The starting design is a 113-residue nanobody that finds no settled position on its target, a heavy-metal-associated domain-containing protein from Candidatus Faeciplasma. Every structure and every effect on binding described here is computed, not measured.

The target sequence, possibly one domain of the protein: MLFSPGKTETLCVEGMKCAHCKKSVENAAVGVKGVKKAEAELSGGVLTLTIDKDAPEAVLDEVVAAVNACGFKAHR

The starting nanobody: DVQLVESGGGLVQPGGSLRLSCAASESIAGIIFLAWYRQGPGEQRELVAVINDLGMTAYADSVKGRFTISRDNAKNMVYLLMSNLRPEDTAVYYCNRLAATPWGQGTQVTVSS

Structure prediction before any mutation:
Amino acid sequence: MLFSPGKTETLCVEGMKCAHCKKSVENAAVGVKGVKKAEAELSGGVLTLTIDKDAPEAVLDEVVAAVNACGFKAHR
Amino acid sequence: DVQLVESGGGLVQPGGSLRLSCAASESIAGIIFLAWYRQGPGEQRELVAVINDLGMTAYADSVKGRFTISRDNAKNMVYLLMSNLRPEDTAVYYCNRLAATPWGQGTQVTVSS
Repeated sequence: MLFSPGKTETLCVEGMKCAHCKKSVENAAVGVKGVKKAEAELSGGVLTLTIDKDAPEAVLDEVVAAVNACGFKAHR
Repeated sequence: DVQLVESGGGLVQPGGSLRLSCAASESIAGIIFLAWYRQGPGEQRELVAVINDLGMTAYADSVKGRFTISRDNAKNMVYLLMSNLRPEDTAVYYCNRLAATPWGQGTQVTVSS
């Protein structure tokens, strides 16, 4: 586990069925400004984000949109 | 390095349509995620639409049903068809690979109310 100065947020992601799906979700999430790290868990369907302390709450909505482009259903 | 150049912006009345184009300097066939972003006056840049290498798409809630992203790998082009435009769609629009820097110059879309 890497320690980070940012804050941690989680999202629910449905439809992650394999390691490539996990990677696609993580890559999509880190493309959103303010997201430092993204870790997806196939069991439980959880996406854990490390985001900048000052990032606006809209960052989570941007991550949802990016993940949905991979064929998944992300929500808070 | 792939360079992406946006074009097709302009002034349009509410309810109007525009098609934005994004021309790549190299093949986009191997690029998994391509996206359009926008930045309105005094606002942060936001993701508008994403398309993956299989043609699957996702959109920001504010543009769902009005905007369509597409890609043409043979022509190395990405498009954003915008319809039923609203004043809040006024922004500089940017095309990029998902998660990539740097940003191009963008193309200005202005919807006058």

Numbering runs sequentially along each chain, not by an antibody scheme. Target residues are labelled as such, and all others are the binder's. Each round alters the baseline, the best design so far.

Round 1 makes the CDR2 swap Y59K, at a tyrosine with no established partner. The variant scores below the baseline. It too lacks a reliable pose, so contacts cannot explain the difference.

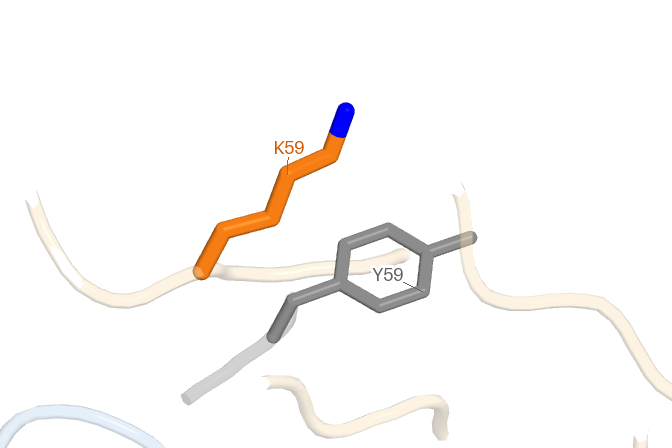
Y59K, with the old side chain gray and the new one orange; target residues, blue in close-ups, are too distant to appear. Throughout, dashed lines are the polar contacts of just the one model drawn; a bond that most other predictions lack is treated as absent in the text.

Round 2 applies F33W/T57L/L98R/A99F across all three CDRs of the still unplaced binder. The set is expected to reduce affinity. Every side chain grows, yet no defined interface emerges.

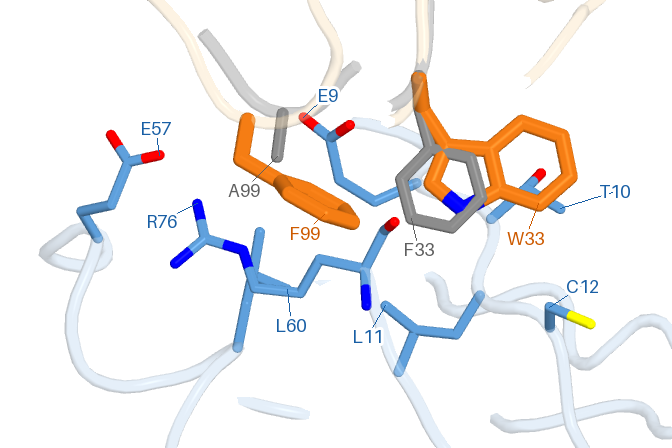
F33W and A99F near target residues including L11, C12 and L60, with the old binder laid onto the new pose.

Round 3 tries A58W/A100W, replacing alanines in CDR2 and CDR3 that have no known contacts. The pair is expected to enhance affinity and joins the baseline. The binder now has a defined position, with W58 against target A65 and A69 on a helix, and W100 against target K33 in a loop. Alanines one turn apart offer a low, nonpolar surface that probably suits a broad indole ring, though neither swap is tested alone.

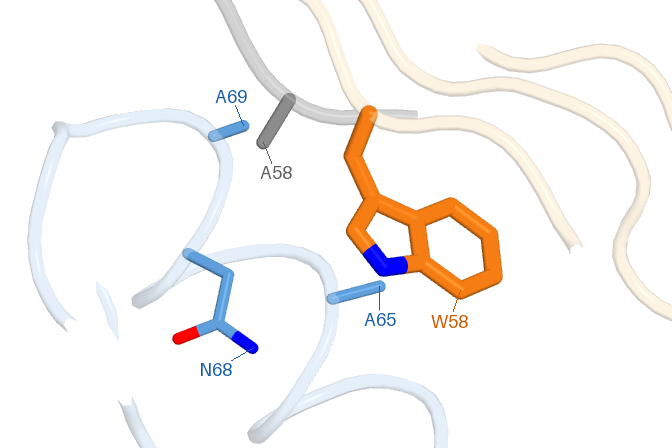
A58W beside target A65, N68 and A69.

Round 4 introduces F33Y/W58L/L98I/A99Q. F33 in CDR1 rests on target A28, A66 and C70, W58 on target A65 and A69, L98 on target E62 and A66, and A99 on target K33. The variant scores far below the baseline. Its pose becomes uncertain, perhaps because a hydroxyl enters a nonpolar patch while the ring at 58 disappears.

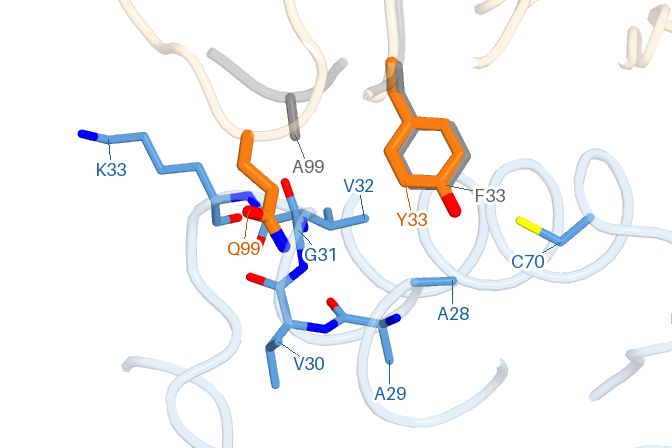
F33Y and A99Q laid onto the earlier pose, near target A28, G31, K33 and C70.

Round 5 makes F33V/T57Y/L98F/T101R. F33 and L98 both lie against target A66, T57 grazes target A69, and T101 has no lasting contact. The result is expected to be a much weaker binder. No dependable placement remains; shrinking one side chain and enlarging its neighbour may spoil their shared fit.

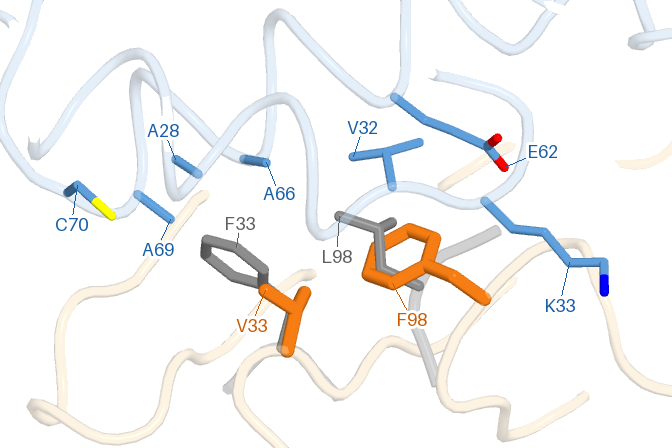
L98F and F33V laid onto the earlier pose, near target A28, V32, E62 and A66.

Round 6 brings I32K/G55S/T57A/A99Q. I32 and G55 have no steady partners, T57 brushes target A69, and A99 leans on target K33. The set is expected to enhance affinity greatly, and all four swaps are kept. Q99 hydrogen-bonds to the backbone of target G31, K32 and S55 still make no steady contact, A57 only brushes target A69, and L98 leaves target A66. An amide reaching the target's backbone is a plausible contributor, but its share cannot be separated from the others.

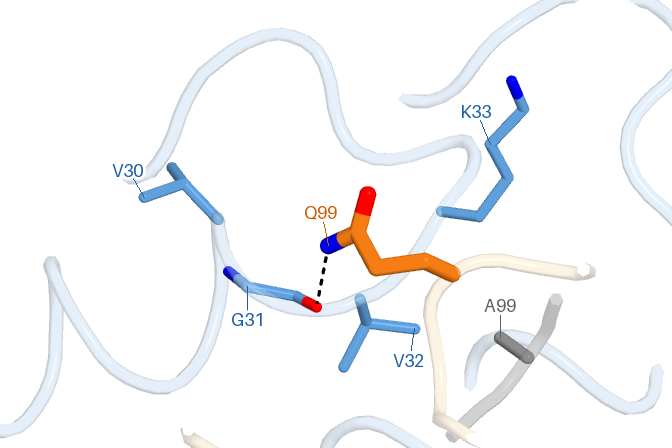
A99Q near target V30, G31, V32 and K33, with the old binder laid onto the new pose.

Round 7 tests F33W/V50A/A57V/W58Q. F33 occupies its nonpolar patch, W58 covers target A65, N68 and A69, and V50 and A57 lightly touch the same helix. The design scores far below the baseline. It has no clear pose, possibly because tryptophan crowds the patch and glutamine cannot replace a flat ring.

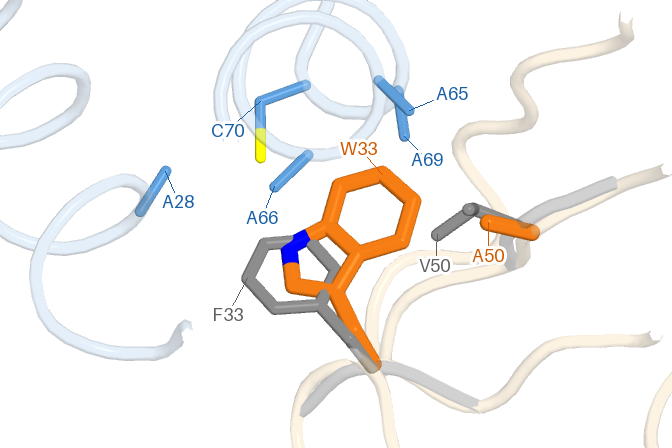
F33W and V50A laid onto the earlier pose, near target A28, A65, A66 and C70.

Round 8 makes A57T/W58Y/Q99A/A100's reversal in one set, that is, A57T/W58Y/Q99A/W100A. A57 and W58 face the target helix, Q99 bonds to target G31, and W100 lies on target K33. A large reduction in affinity is expected. Y58 keeps the tryptophan's partners and T57 grazes target N68 and A69, but A99 now meets target E62 and A100 has no steady contact. L98 trades target V32 for target A66, and framework L47 loses target E62. The pattern suggests that CDR3 sits less well without its two longer side chains.

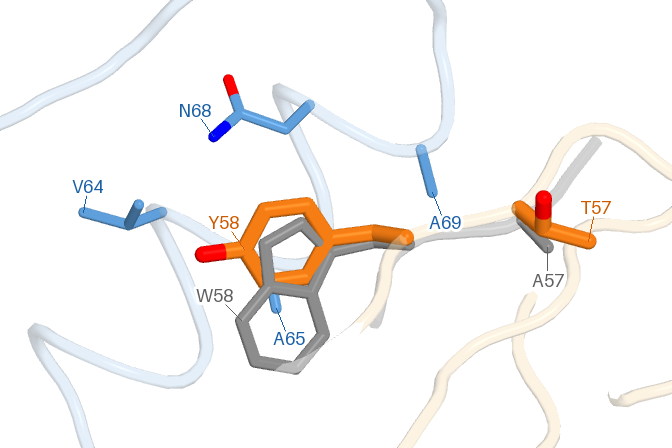
W58Y and A57T beside target V64, A65, N68 and A69.

Round 9 applies F33M/L98I. F33 contacts target A28, A66 and C70, while L98 presses on target V32 and E62 and shares a backbone-to-backbone hydrogen bond with target K33. The variant is expected to be a far weaker binder. Its placement is unresolved although both replacements are hydrophobic, which suggests that shape matters too.

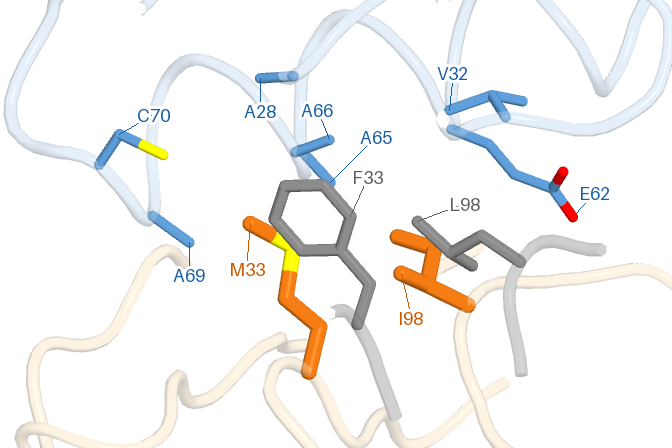
F33M and L98I among target A28, V32, E62, A66 and C70.

Round 10 tries F33M/W100T, replacing the rings that face target A66 and K33, respectively. It scores far below the baseline. No stable pose is found, and a flexible methionine may be a poor substitute for a rigid ring over small residues.

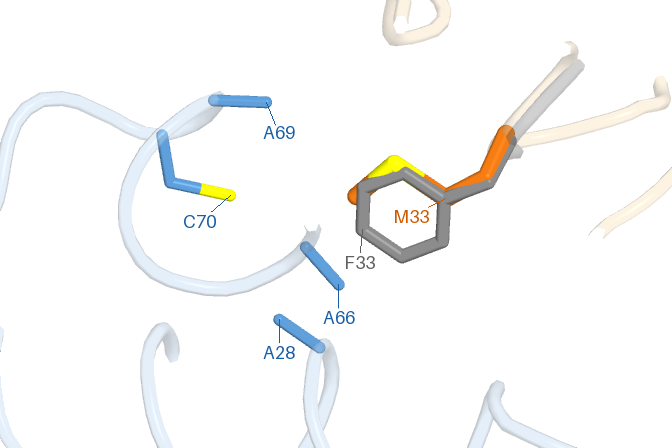
F33M beside target A28, A66, A69 and C70.

Round 11 changes the same two contacts through F33I/W100F. The pair is expected to reduce affinity sharply. A pose survives, but I33 only grazes target A66 and F100 only grazes target K33, which Q99 now lies against. Isoleucine appears too short to span the patch that phenylalanine covers.

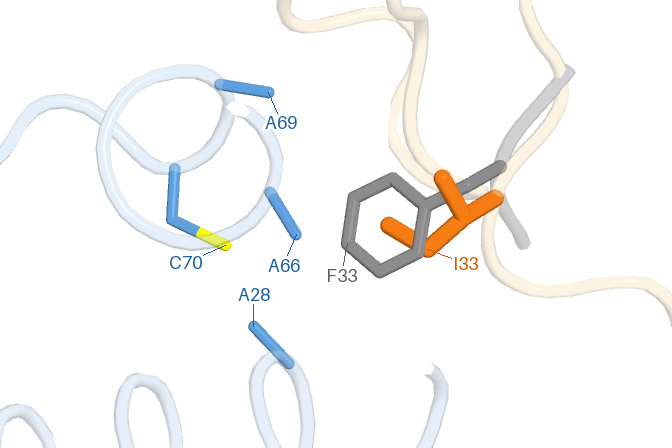
F33I beside target A28, A66, A69 and C70.

Round 12 turns to CDR2 with N52M/M56P. N52 skims target A69 and C70, and M56 rests on the latter. The variant scores far below the baseline. It cannot be placed reliably; proline removes methionine's reach and restricts the backbone, which may distort the loop.

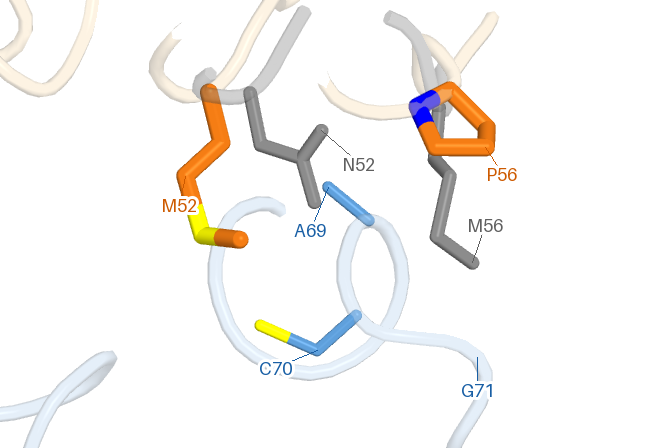
M56P and N52M near target A69, C70 and G71.

Round 13 combines F33Y/N52R/L98W/W100H. F33 and N52 border target C70, while L98 and W100 engage target K33. The design is expected to be a much weaker binder. With no trustworthy pose, crowding by three enlarged side chains is only a possible cause.

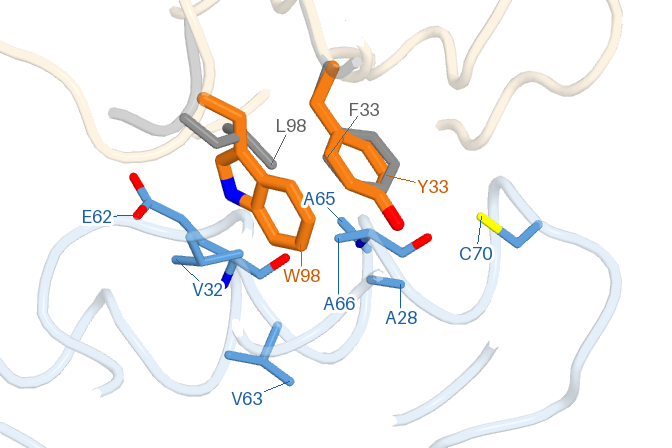
L98W and F33Y laid onto the earlier pose, near target A28, V32, E62 and A66.

Round 14 makes the single swap F33V, at the ring that covers target A28, A66 and C70. It is expected to reduce affinity greatly. This change alone costs the binder its defined pose, probably because valine cannot reach across to such short target side chains.

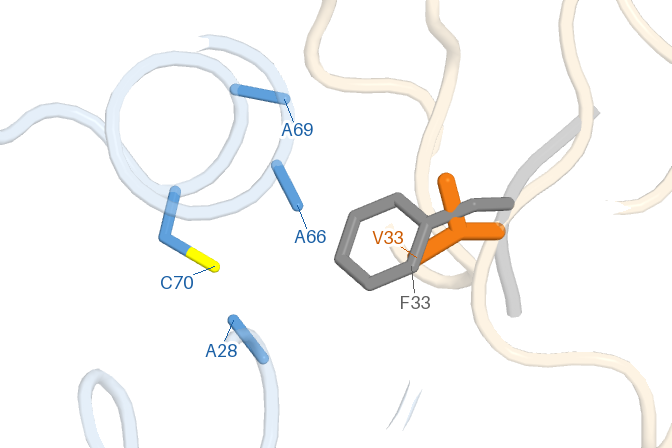
F33V beside target A28, A66, A69 and C70.

Round 15 introduces F33Q/L98I/Q99D/W100R, altering that ring and the CDR3 residues along target G31, V32 and K33. The set scores far below the baseline. No firm contacts can be assigned, though a polar amide in the nonpolar patch is a likely liability.

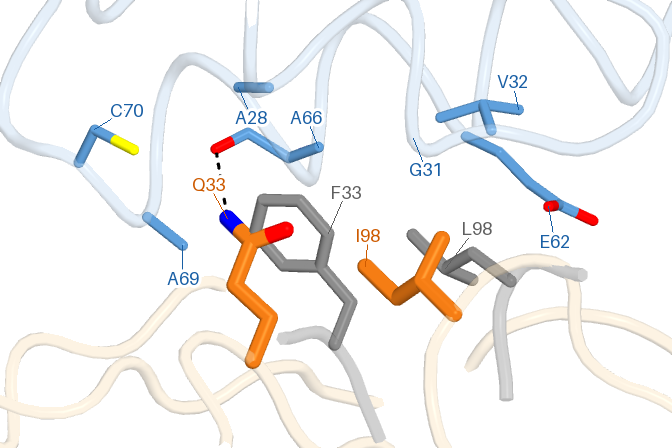
F33Q and L98I among target A28, V32, E62, A66 and C70.

Round 16 tests F33Y/L98K, where F33 meets its usual patch and L98 meets target V32 and E62. A far weaker binder is expected. The pose is again indeterminate. Lysine could in principle pair with target E62, but burying a charge and a hydroxyl may cost more than that would return.

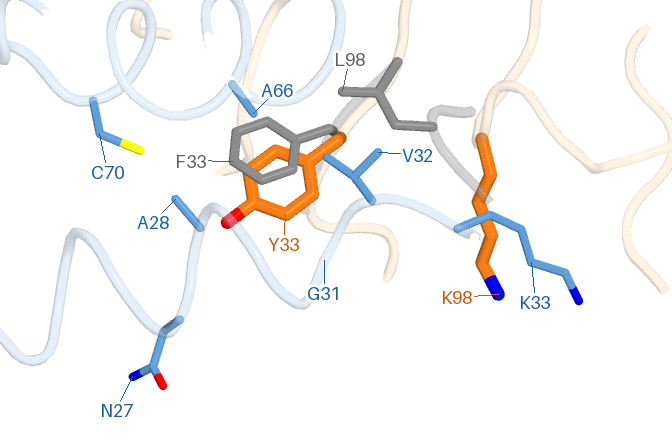
F33Y and L98K laid onto the earlier pose, near target A28, V32, K33 and C70.

Round 17 applies F33Y/V50P/W58F/L98I, at four residues that touch the target helix between E62 and C70. The variant scores far below the baseline. It has no settled placement: three swaps look conservative but may together upset a close fit, and proline may disturb the strand at 50.

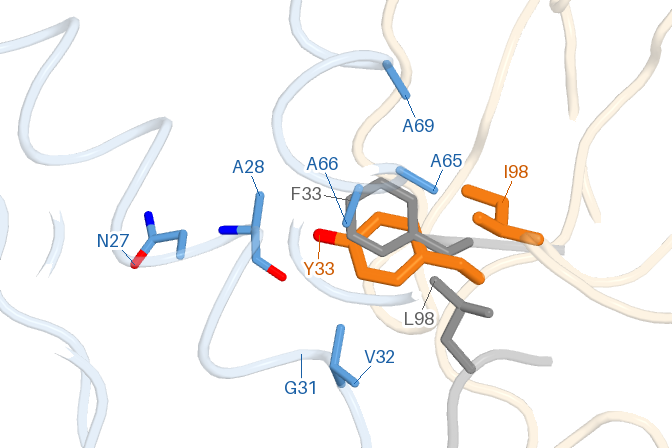
F33Y and L98I near target A28, V32, A65 and A66.

Round 18 makes Q99D alone, replacing the glutamine bonded to the backbone of target G31. The swap is expected to enhance affinity and is kept. D99 only brushes target G31, V32 and K33, the hydrogen bond is gone, and W100 no longer rests on target K33. These contacts do not explain the gain, although longer-range attraction between aspartate and that lysine might.

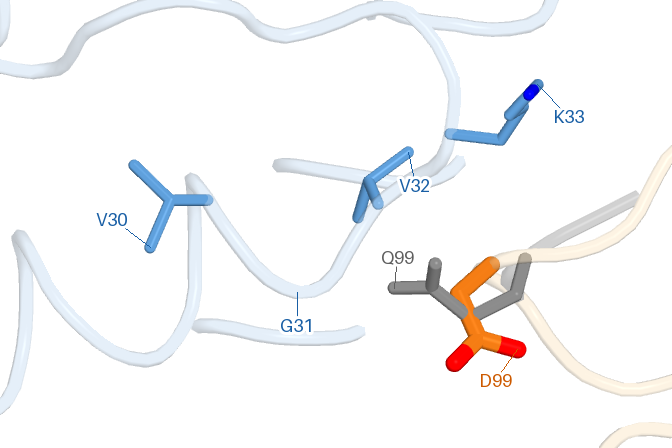
Q99D beside target V30, G31, V32 and K33.

The best design overall carries I32K/G55S/T57A/A58W/A99D/A100W. It scores far above the start and has a confidently predicted interface.

Its sequence: DVQLVESGGGLVQPGGSLRLSCAASESIAGIKFLAWYRQGPGEQRELVAVINDLSMAWYADSVKGRFTISRDNAKNMVYLLMSNLRPEDTAVYYCNRLDWTPWGQGTQVTVSS

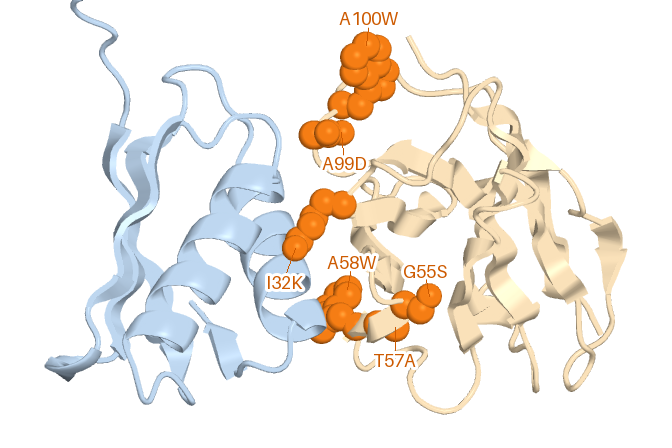
The final complex, with the target pale blue, the binder pale orange and side chains that differ from the start as orange spheres.

For this target, the predictions favor large nonpolar side chains laid over a helical surface rich in alanine. F33 covers target A28, A66 and C70, and W58 covers target A65, N68 and A69, supported by V50 on target A65 and M56 on target A69 and C70. L98 contacts target V32 and E62 and pairs its backbone with that of target K33. The framework also holds target E62, through a hydrogen bond from Y37 and packing from L47. At 99, near target K33, aspartate is preferred to glutamine. W100 stays, though it ends without a firm contact.

Above all, the predictions favor keeping phenylalanine at 33. Every design with a smaller, larger or more polar residue there scores lower, although only valine is tested alone. Replacing L98 or W58, or placing proline at 50 or 56, also looks best avoided, on the less certain evidence of combined swaps.